# Side-chain swaps in a minibinder for an arginine repressor

Target, the arginine repressor of a Bacteroidaceae bacterium: MQKRQDKKTRLQAIRLIVSSQALESQEDLQIELDKAGFPCTQTTLSRDLKQLRISKVRGRNGHSVYALPREGMFSPVLTREEKDKRCWRVVFSGNLMVVHTPPGHASMVAYDIDNADSPYFLGTVAGDDTVLVVLQEDVEREVAREAIGEIVSQLA

Starting binder, 66 residues: GPEEAFYKFLRLLAILILRALAEDGISAREYRRRMRNFRSIFEDFLRELEEEEEEEEEEEEEEEEN

This is the structural model for those sequences.
Amino acid sequence: MQKRQDKKTRLQAIRLIVSSQALESQEDLQIELDKAGFPCTQTTLSRDLKQLRISKVRGRNGHSVYALPREGMFSPVLTREEKDKRCWRVVFSGNLMVVHTPPGHASMVAYDIDNADSPYFLGTVAGDDTVLVVLQEDVEREVAREAIGEIVSQLA
Amino acid sequence: GPEEAFYKFLRLLAILILRALAEDGISAREYRRRMRNFRSIFEDFLRELEEEEEEEEEEEEEEEEN
């Protein structure tokens, strides 16, 4: 009974750490668990990760970090990189430029647009997978499309 | 023991919340994502404790009947 409760608590601690920190190795995760008061061997940690279905997910910079499982987020038919490429699109409506991104990328894109200090873009509003970009008056759409491609390489 | 493990879990949760609050440059979206995950994990933890309490009560009732 006590050993089962200690294991269950350790499993939930692993989920907390993985959900809040970018950890690239099992060794780094073991260190964080030890700091939190849940020391375990690499063999135990490996079994725990399998039980929790925690796997590494590749980020845009090529580094893989541990992530909690998410239902239906990724199809086994397409790799993550292939899905990401399809999500990148630009469409226009009036003075708005709508940038579609993969989930979770919109805030970074909006930050990059704002920091480019472009004379064509007045401001941005980011959702999770969509950025609304307000265009300066009289900006041609082809000029805006070229400008956004220079700022966001995935749109080039 | 189990009481120490429970207390360590709560301490870890509190530390991670405080780190998110103190993190320079954390976006509101990232902060909310972390809080949603922390809430979900804490609710799972509490549910597991309730299930164990119910199992212990059922075992005690069975022993009393025997």

The binder lays two helices across a mostly helical site. Target Ala13, Leu16, Ile17, Ala36 and Phe38 form a nonpolar patch, bordered by polar Thr9, Gln12, Arg15, Ser19 and Ser20. Nothing here was assayed: all structures and effects on binding are model predictions.

Each mutant is made from, and compared with, the working design, meaning the best so far. Swaps are dropped unless stated otherwise. Residues belong to the binder unless marked as the target's.

## p.Leu13Ile/p.Leu49Glu

Q: Leu13 in helix 1 rests on target Leu16, and Leu49 in helix 2 grazes target Gln5. What do isoleucine and glutamate do here?

A: They are predicted to destabilize the complex greatly. Both contacts persist, and Arg19 even gains bonds to target Gln21 and Glu32, so the contacts do not explain the loss.

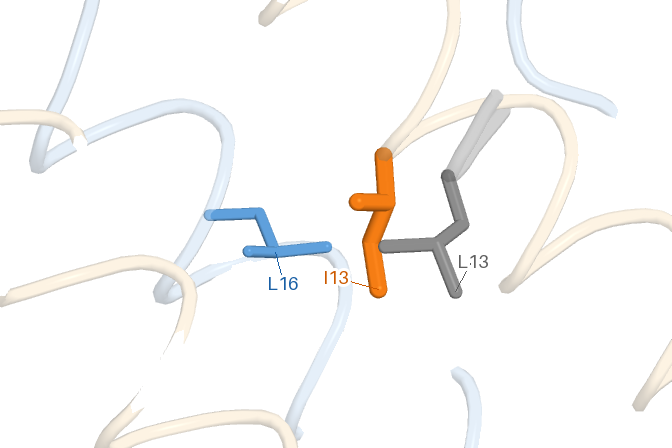
p.Leu13Ile beside target Leu16, with the old side chain gray, the new one orange and the target blue. Only one of the repeated predictions is pictured each time, with dashes for its possible hydrogen bonds; the description keeps to bonds found in a majority of the models.

## p.Leu10Thr

Q: Leu10 in helix 1 has no lasting target contact. Does a smaller, polar threonine matter?

A: The modelled interface improves, and Thr10 joins the working design. It only brushes target Ser93 and Leu96, but the binder shifts, forming a salt bridge from Arg19 to target Glu32 and losing one from Glu52 to target Lys8. The benefit may come from this repositioning.

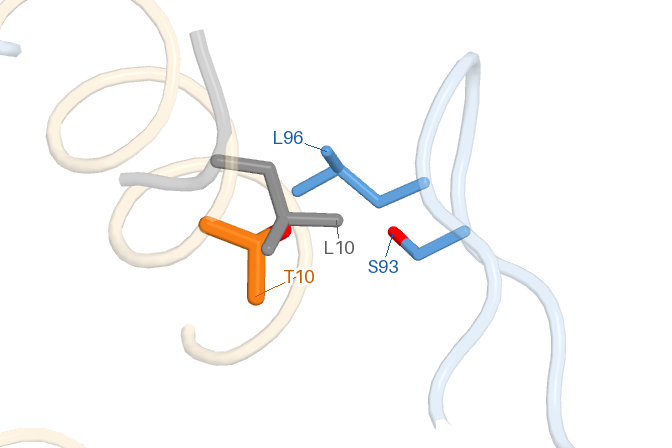
p.Leu10Thr with target Ser93 and Leu96.

## p.Arg11Met

Q: Arg11 in helix 1 also lacks a steady partner on the target. What follows when methionine removes its charge?

A: The predicted effect is negative. Met11 finds no partner either and the binder moves, suggesting an indirect cause.

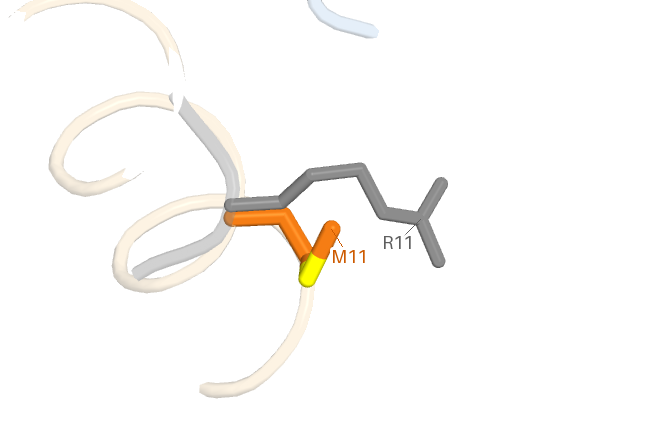
p.Arg11Met, with no target residue near enough to draw.

## p.Tyr7Thr/p.Asn37Leu

Q: Tyr7 in helix 1 skims target Ser93, while Asn37 in helix 2 lies against target Ser19. How do threonine and leucine fare?

A: This mutant is a poorer predicted binder. In a shifted pose, Leu37 still meets target Ser19, and Glu59 reaches target Met1. Losing the ring or placing leucine beside a hydroxyl could be responsible.

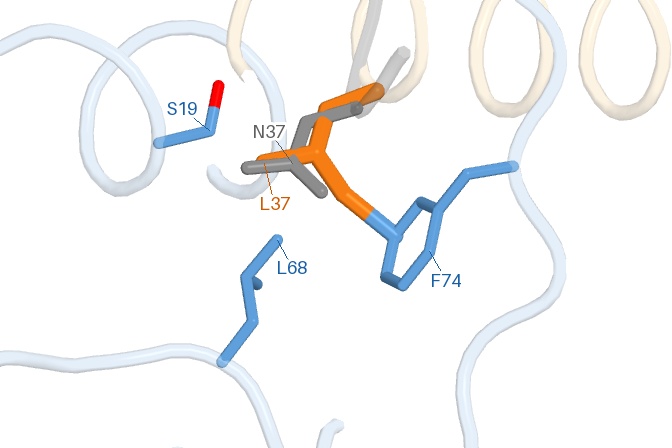
p.Asn37Leu with target Ser19, Leu68 and Phe74.

## p.Tyr7Phe/p.Leu13Asn

Q: Tyr7, just touching target Ser93, loses its hydroxyl, and Leu13, on target Leu16, becomes an amide. What is expected?

A: The modelled interface deteriorates sharply, with no reliable placement of the binder. Polar asparagine probably suits the nonpolar patch badly, though its effect is not isolated.

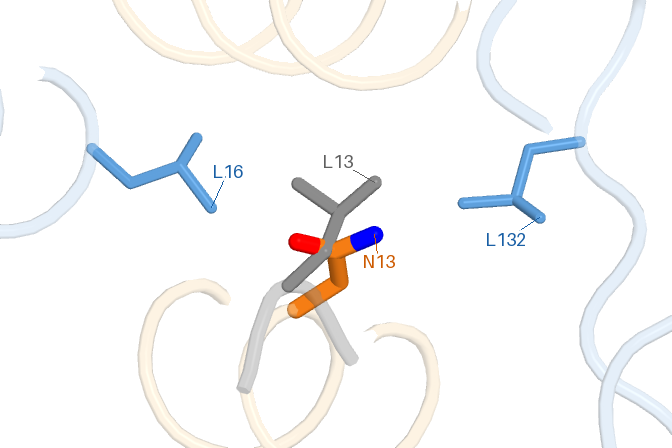
p.Leu13Asn overlaid on the earlier pose, with target Leu16 and Leu132.

## p.Arg19Ile/p.Phe42Lys

Q: Arg19 in helix 1 hydrogen-bonds to target Gln21 and pairs with target Glu32. Phe42 in helix 2 contacts target Val98. What if they become isoleucine and lysine?

A: The pair is computed to be highly unfavorable, and no dependable pose emerges. Isoleucine cannot make arginine's polar bonds, and lysine brings charge to a nonpolar contact, so either could be at fault.

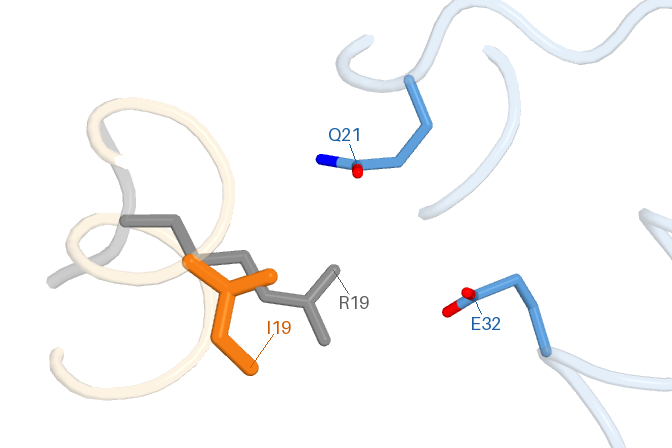
p.Arg19Ile overlaid on the earlier pose, with target Gln21 and Glu32.

## p.Lys8Leu

Q: Lys8 in helix 1 hydrogen-bonds to the backbone of target Gly37 and lies along target Phe38. How does leucine compare?

A: It is predicted to destabilize the complex severely. Leu8 keeps the ring contact but cannot form the hydrogen bond, and the binder shifts. Lysine's amine appears to be an anchor, one that a new bond from Arg11 to the backbone of target Ala36 does not replace.

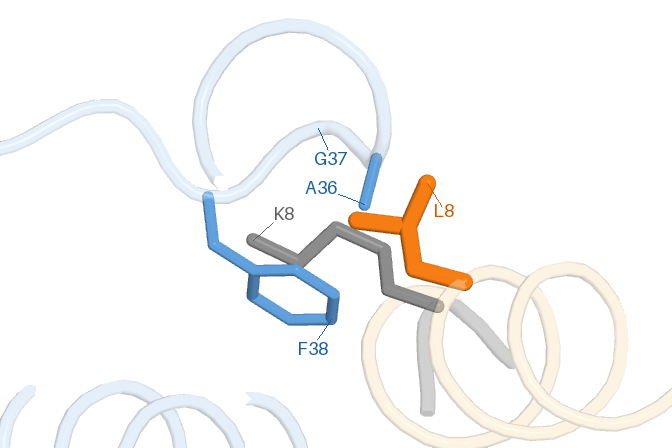
p.Lys8Leu with target Ala36, Gly37 and Phe38.

## p.Pro2Thr/p.Phe6Leu/p.Phe9Tyr/p.Glu48Trp

Q: In helix 1, Pro2 has no steady partner, Phe6 grazes target Phe92 and Ser93, and Phe9 covers target Thr9, Gln12 and Leu16. Glu48 in helix 2 touches target Lys8 and hydrogen-bonds to target Gln12. What do these four swaps do?

A: The predicted effect is strongly negative, leaving the pose uncertain. Tyrosine's hydroxyl may crowd the patch, or bulky tryptophan may disrupt the bond to target Gln12.

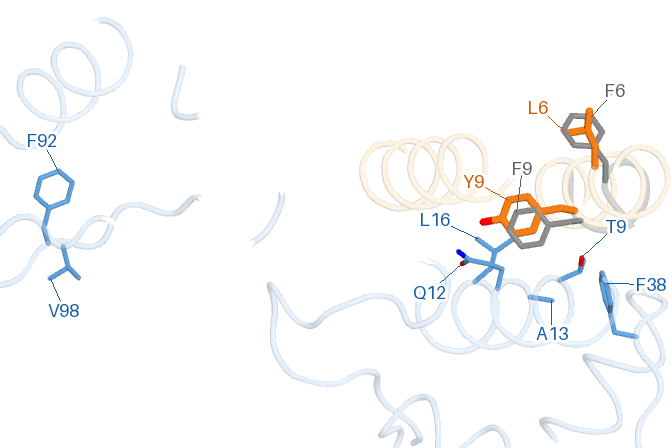
p.Phe9Tyr/p.Phe6Leu with target residues including Thr9, Gln12, Leu16 and Phe92.

## p.Leu12Met/p.Glu52Ala

Q: Leu12 in helix 1 nestles among target Ala13, Leu16, Ile17 and Ala36. Glu52 in helix 2 touches target Gln5. What comes of methionine and alanine?

A: The result is a much poorer predicted binder. The contacts survive and Met12 adds target Phe38, but the pose moves. Branched leucine may fit the patch better, although Ala52 could also contribute.

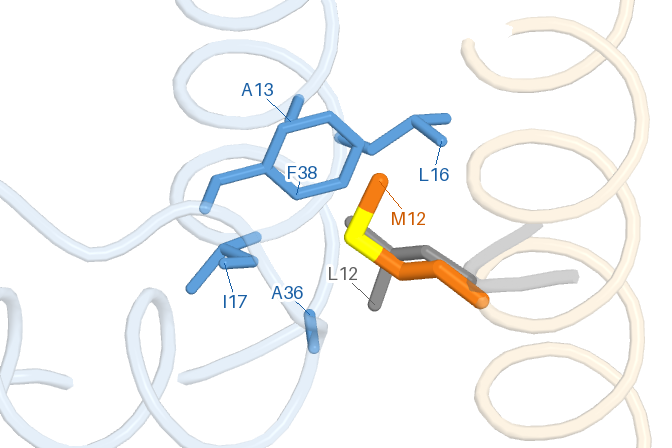
p.Leu12Met with target Ala13, Leu16, Ile17, Ala36 and Phe38.

## p.Glu50Tyr

Q: Glu50 in helix 2 makes no sustained target contact. Does tyrosine change anything?

A: The predicted effect is about neutral, so Glu50 stays. Tyr50 likewise stays off the target, which may explain this, although a shift costs some packing on target Ser19 and Gln12.

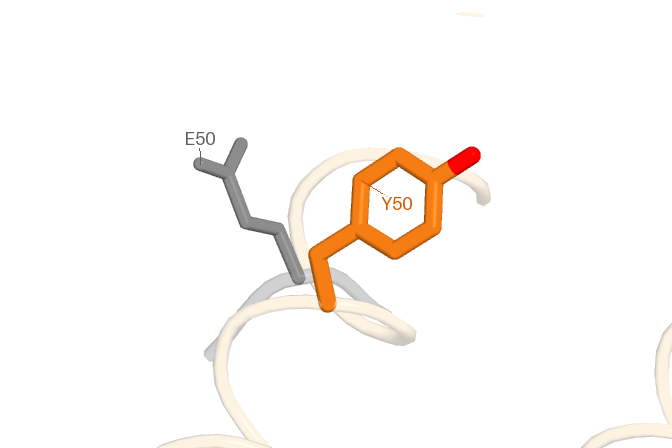
p.Glu50Tyr, with no target residue near enough to draw.

## p.Tyr7Ser/p.Leu12Met

Q: Tyr7 brushes target Ser93, and Leu12 sits in the nonpolar patch. How do serine and methionine do together?

A: They are computed to be very unfavorable, with no trustworthy pose. Both Met12 mutants have fared badly, but so has every mutant lacking Tyr7, so the cause remains open.

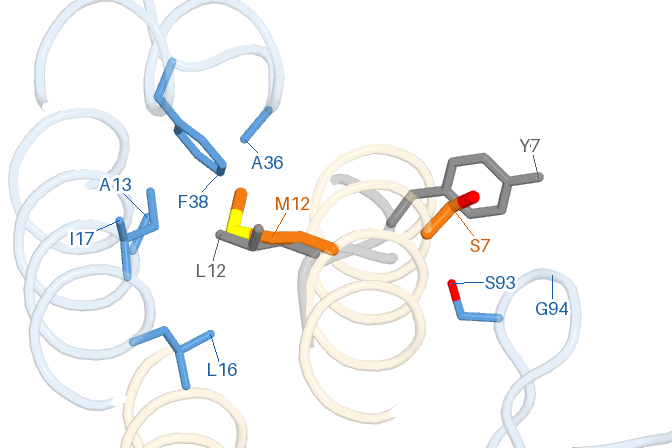
p.Leu12Met/p.Tyr7Ser overlaid on the earlier pose, with target residues including Leu16, Ile17 and Ser93.

## p.Ser40Arg/p.Glu52Ser

Q: In helix 2, Ser40 has no regular partner and Glu52 leans on target Gln5. What happens with arginine and serine?

A: The swaps are predicted to stabilize the complex, and both enter the working design. The binder shifts, and Ser52 hydrogen-bonds to target Gln5 and Lys8. These bonds may outweigh any repulsion between Arg40 and nearby target Arg15, but neither swap is tested alone.

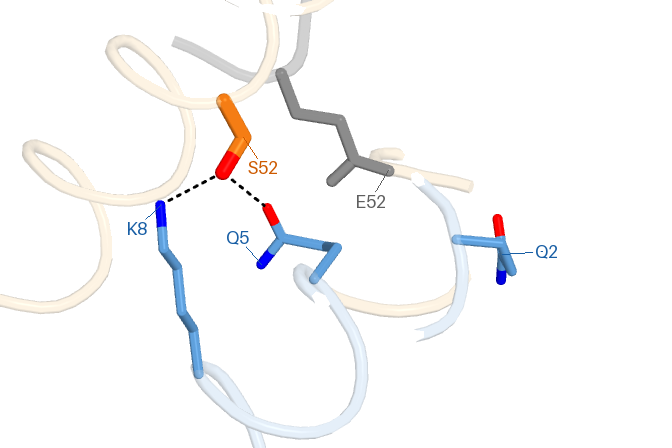
p.Glu52Ser with target Gln2, Gln5 and Lys8.

## p.Glu4Thr/p.Ala5Asn/p.Arg11Leu/p.Leu16Phe

Q: Along helix 1, Glu4 has no steady contact, Ala5 meets target Thr9, Arg11 grazes target Ala36, and Leu16 fits against target Leu16, Ile17 and Gln21. What does replacing all four do?

A: The modelled interface deteriorates greatly, and the binder cannot be placed with confidence. Phenylalanine may be too bulky at position 16, and removing Arg11 was already unfavorable once.

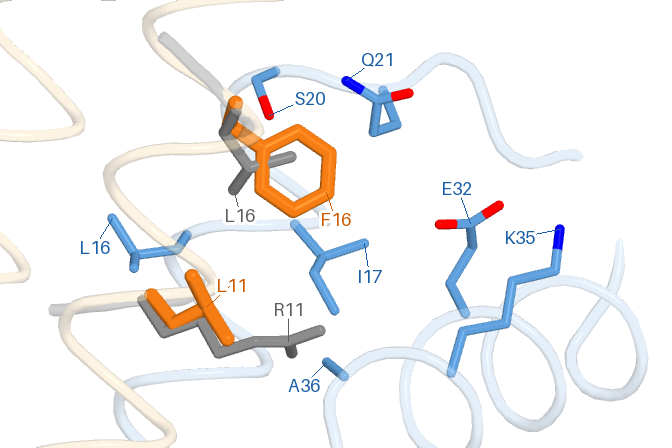
p.Leu16Phe/p.Arg11Leu overlaid on the earlier pose, with target residues including Leu16, Ile17, Gln21 and Ala36.

## p.Phe9Met/p.Phe38Ala/p.Arg40Phe/p.Glu48Asp

Q: Phe9 covers target Thr9, Gln12 and Leu16. In helix 2, Phe38 lies on target Leu16 and Ser20, Arg40 is near target Arg15, and Glu48 bonds to target Gln12. How does this mutant compare?

A: It is a poorer predicted binder. Met9 trades target Leu16 for target Ala13 and Phe38, Phe40 finds target Phe74, and Asp48 keeps the hydrogen bond. Ala38 scarcely reaches target Leu16, and the shifted binder loses contacts with target Ser19. Removing the ring at position 38 is a plausible cause.

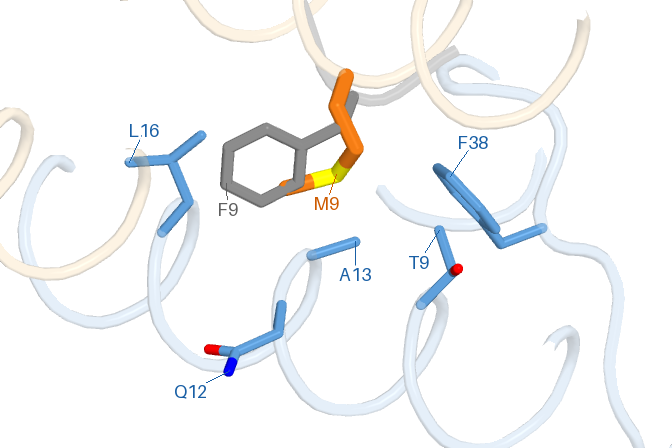
p.Phe9Met with target Thr9, Gln12, Ala13, Leu16 and Phe38.

## p.Gly1Ser/p.Pro2Asn/p.Ala5Asn/p.Phe9Met

Q: At the N-terminus, the Gly1 backbone bonds to target Gln2, Pro2 lacks a partner, and Ala5 meets target Thr9. Phe9 covers target Thr9, Gln12 and Leu16. What is the effect of these swaps?

A: The modelled interface improves, and all four are kept. Ser1 and Asn2 make only glancing contacts, Asn5 hydrogen-bonds to target Asp6, and Met9 adds target Ala13 and Phe38 to the old contacts. Arg40 gains a salt bridge with target Glu71. Flexible packing and new polar bonds may help, but Asn5 and Met9 each appeared in a losing mutant, so context seems to matter.

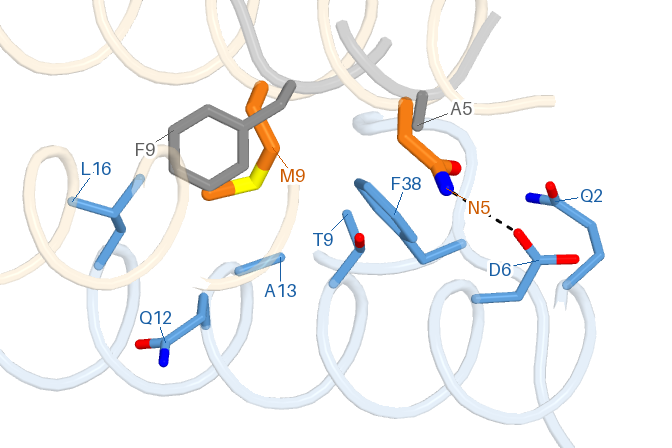
p.Phe9Met/p.Ala5Asn with target residues including Asp6, Thr9, Ala13 and Phe38.

## p.Arg34His

Q: Arg34 in helix 2 rests against target Ser20. What does histidine do there?

A: The swap is computed to be unfavorable. His34 keeps that contact, but neighboring Arg33 loses its hydrogen bond to the backbone of target Ser19. The longer arginine may help seat this end of the helix.

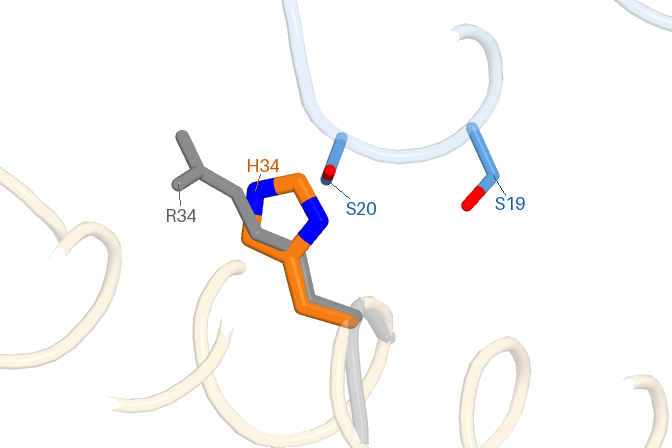
p.Arg34His with target Ser19 and Ser20.

## p.Arg34Leu/p.Phe38Asn

Q: Arg34 and Phe38 both touch target Ser20, and the ring also covers target Leu16. How do leucine and asparagine fare?

A: The predicted effect is negative. Those contacts remain, and Asn38 hydrogen-bonds to target Ser19 and Ser20, yet Arg33 again loses its backbone bond. The new bonds apparently cannot offset that loss and the smaller nonpolar surface.

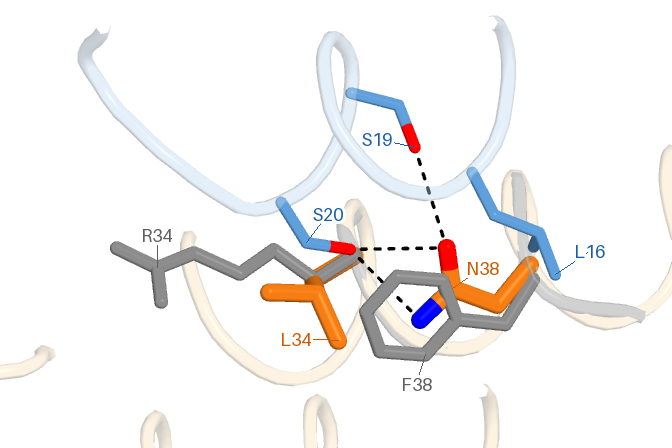
p.Phe38Asn/p.Arg34Leu with target Leu16, Ser19 and Ser20.

## p.Asn2Ile/p.Asn5Arg/p.Arg11Ile/p.Leu13Ile

Q: Asn5 bonds to target Asp6 and touches target Thr9. Light contacts link Asn2 to target Gln2 and Gln5, Arg11 to target Lys35 and Ala36, and Leu13 to target Leu16. What follows from an arginine and three isoleucines?

A: They are predicted to destabilize the complex substantially. Arg5 bonds to target Gln5 instead, Ile2 and Ile11 have no stable contact, and Ile13 presses on target Leu16. Met9 loses target Phe38. No single cause is clear, as changes at positions 11 and 13 also accompanied earlier losses.

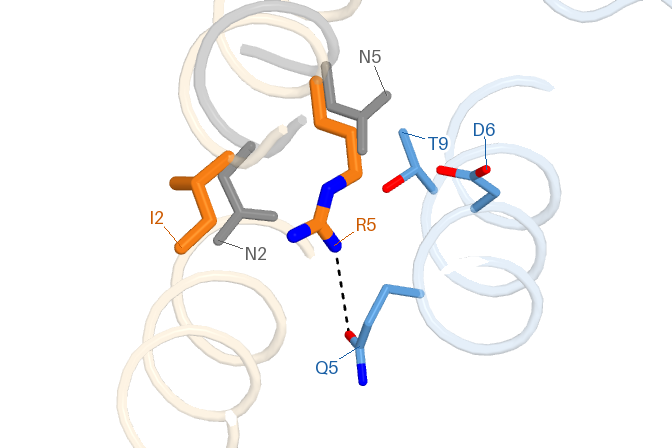
p.Asn5Arg/p.Asn2Ile with target Gln5, Asp6 and Thr9.

## The final design

The best design carries p.Gly1Ser/p.Pro2Asn/p.Ala5Asn/p.Phe9Met/p.Leu10Thr/p.Ser40Arg/p.Glu52Ser. It is a far better predicted binder than the start, with a confidently modelled interface.

Final sequence: SNEENFYKMTRLLAILILRALAEDGISAREYRRRMRNFRRIFEDFLRELEESEEEEEEEEEEEEEN

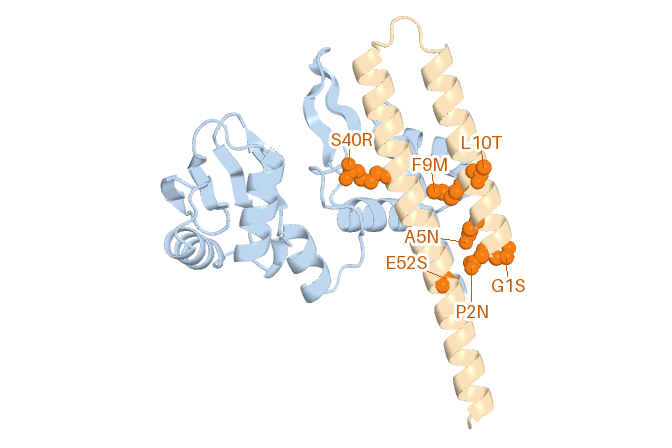
The final complex, with the target pale blue, the binder pale orange and side chains that differ from the start as orange spheres.

## What this target wants

The predictions favor a nonpolar center, with binder Met9, Leu12, Leu16, Phe38 and Ile41 around target Leu16, and Phe45 on target Thr9 and Gln12.

Around it, they favor matched polar groups. The clearest case is Lys8, bonded to the backbone of target Gly37. Arg19, Arg40 and Asp44 meet opposite charges on target Glu32, Glu71 and Arg15, while Asn5, Arg33 and Glu48 hydrogen-bond to target Asp6, Ser19 and Gln12. Single swaps also support Thr10, Arg11 and Arg34, perhaps through positioning, whereas small, polar Ser52 is supported only together with Arg40.

The predictions argue against removing the charges at positions 8, 11 and 34. Less directly, combined swaps warn against replacing Tyr7, Leu12, Leu13 or Phe38, or enlarging Leu16. Added contacts alone are a poor guide, since several mutants gain them and are still poorer predicted binders.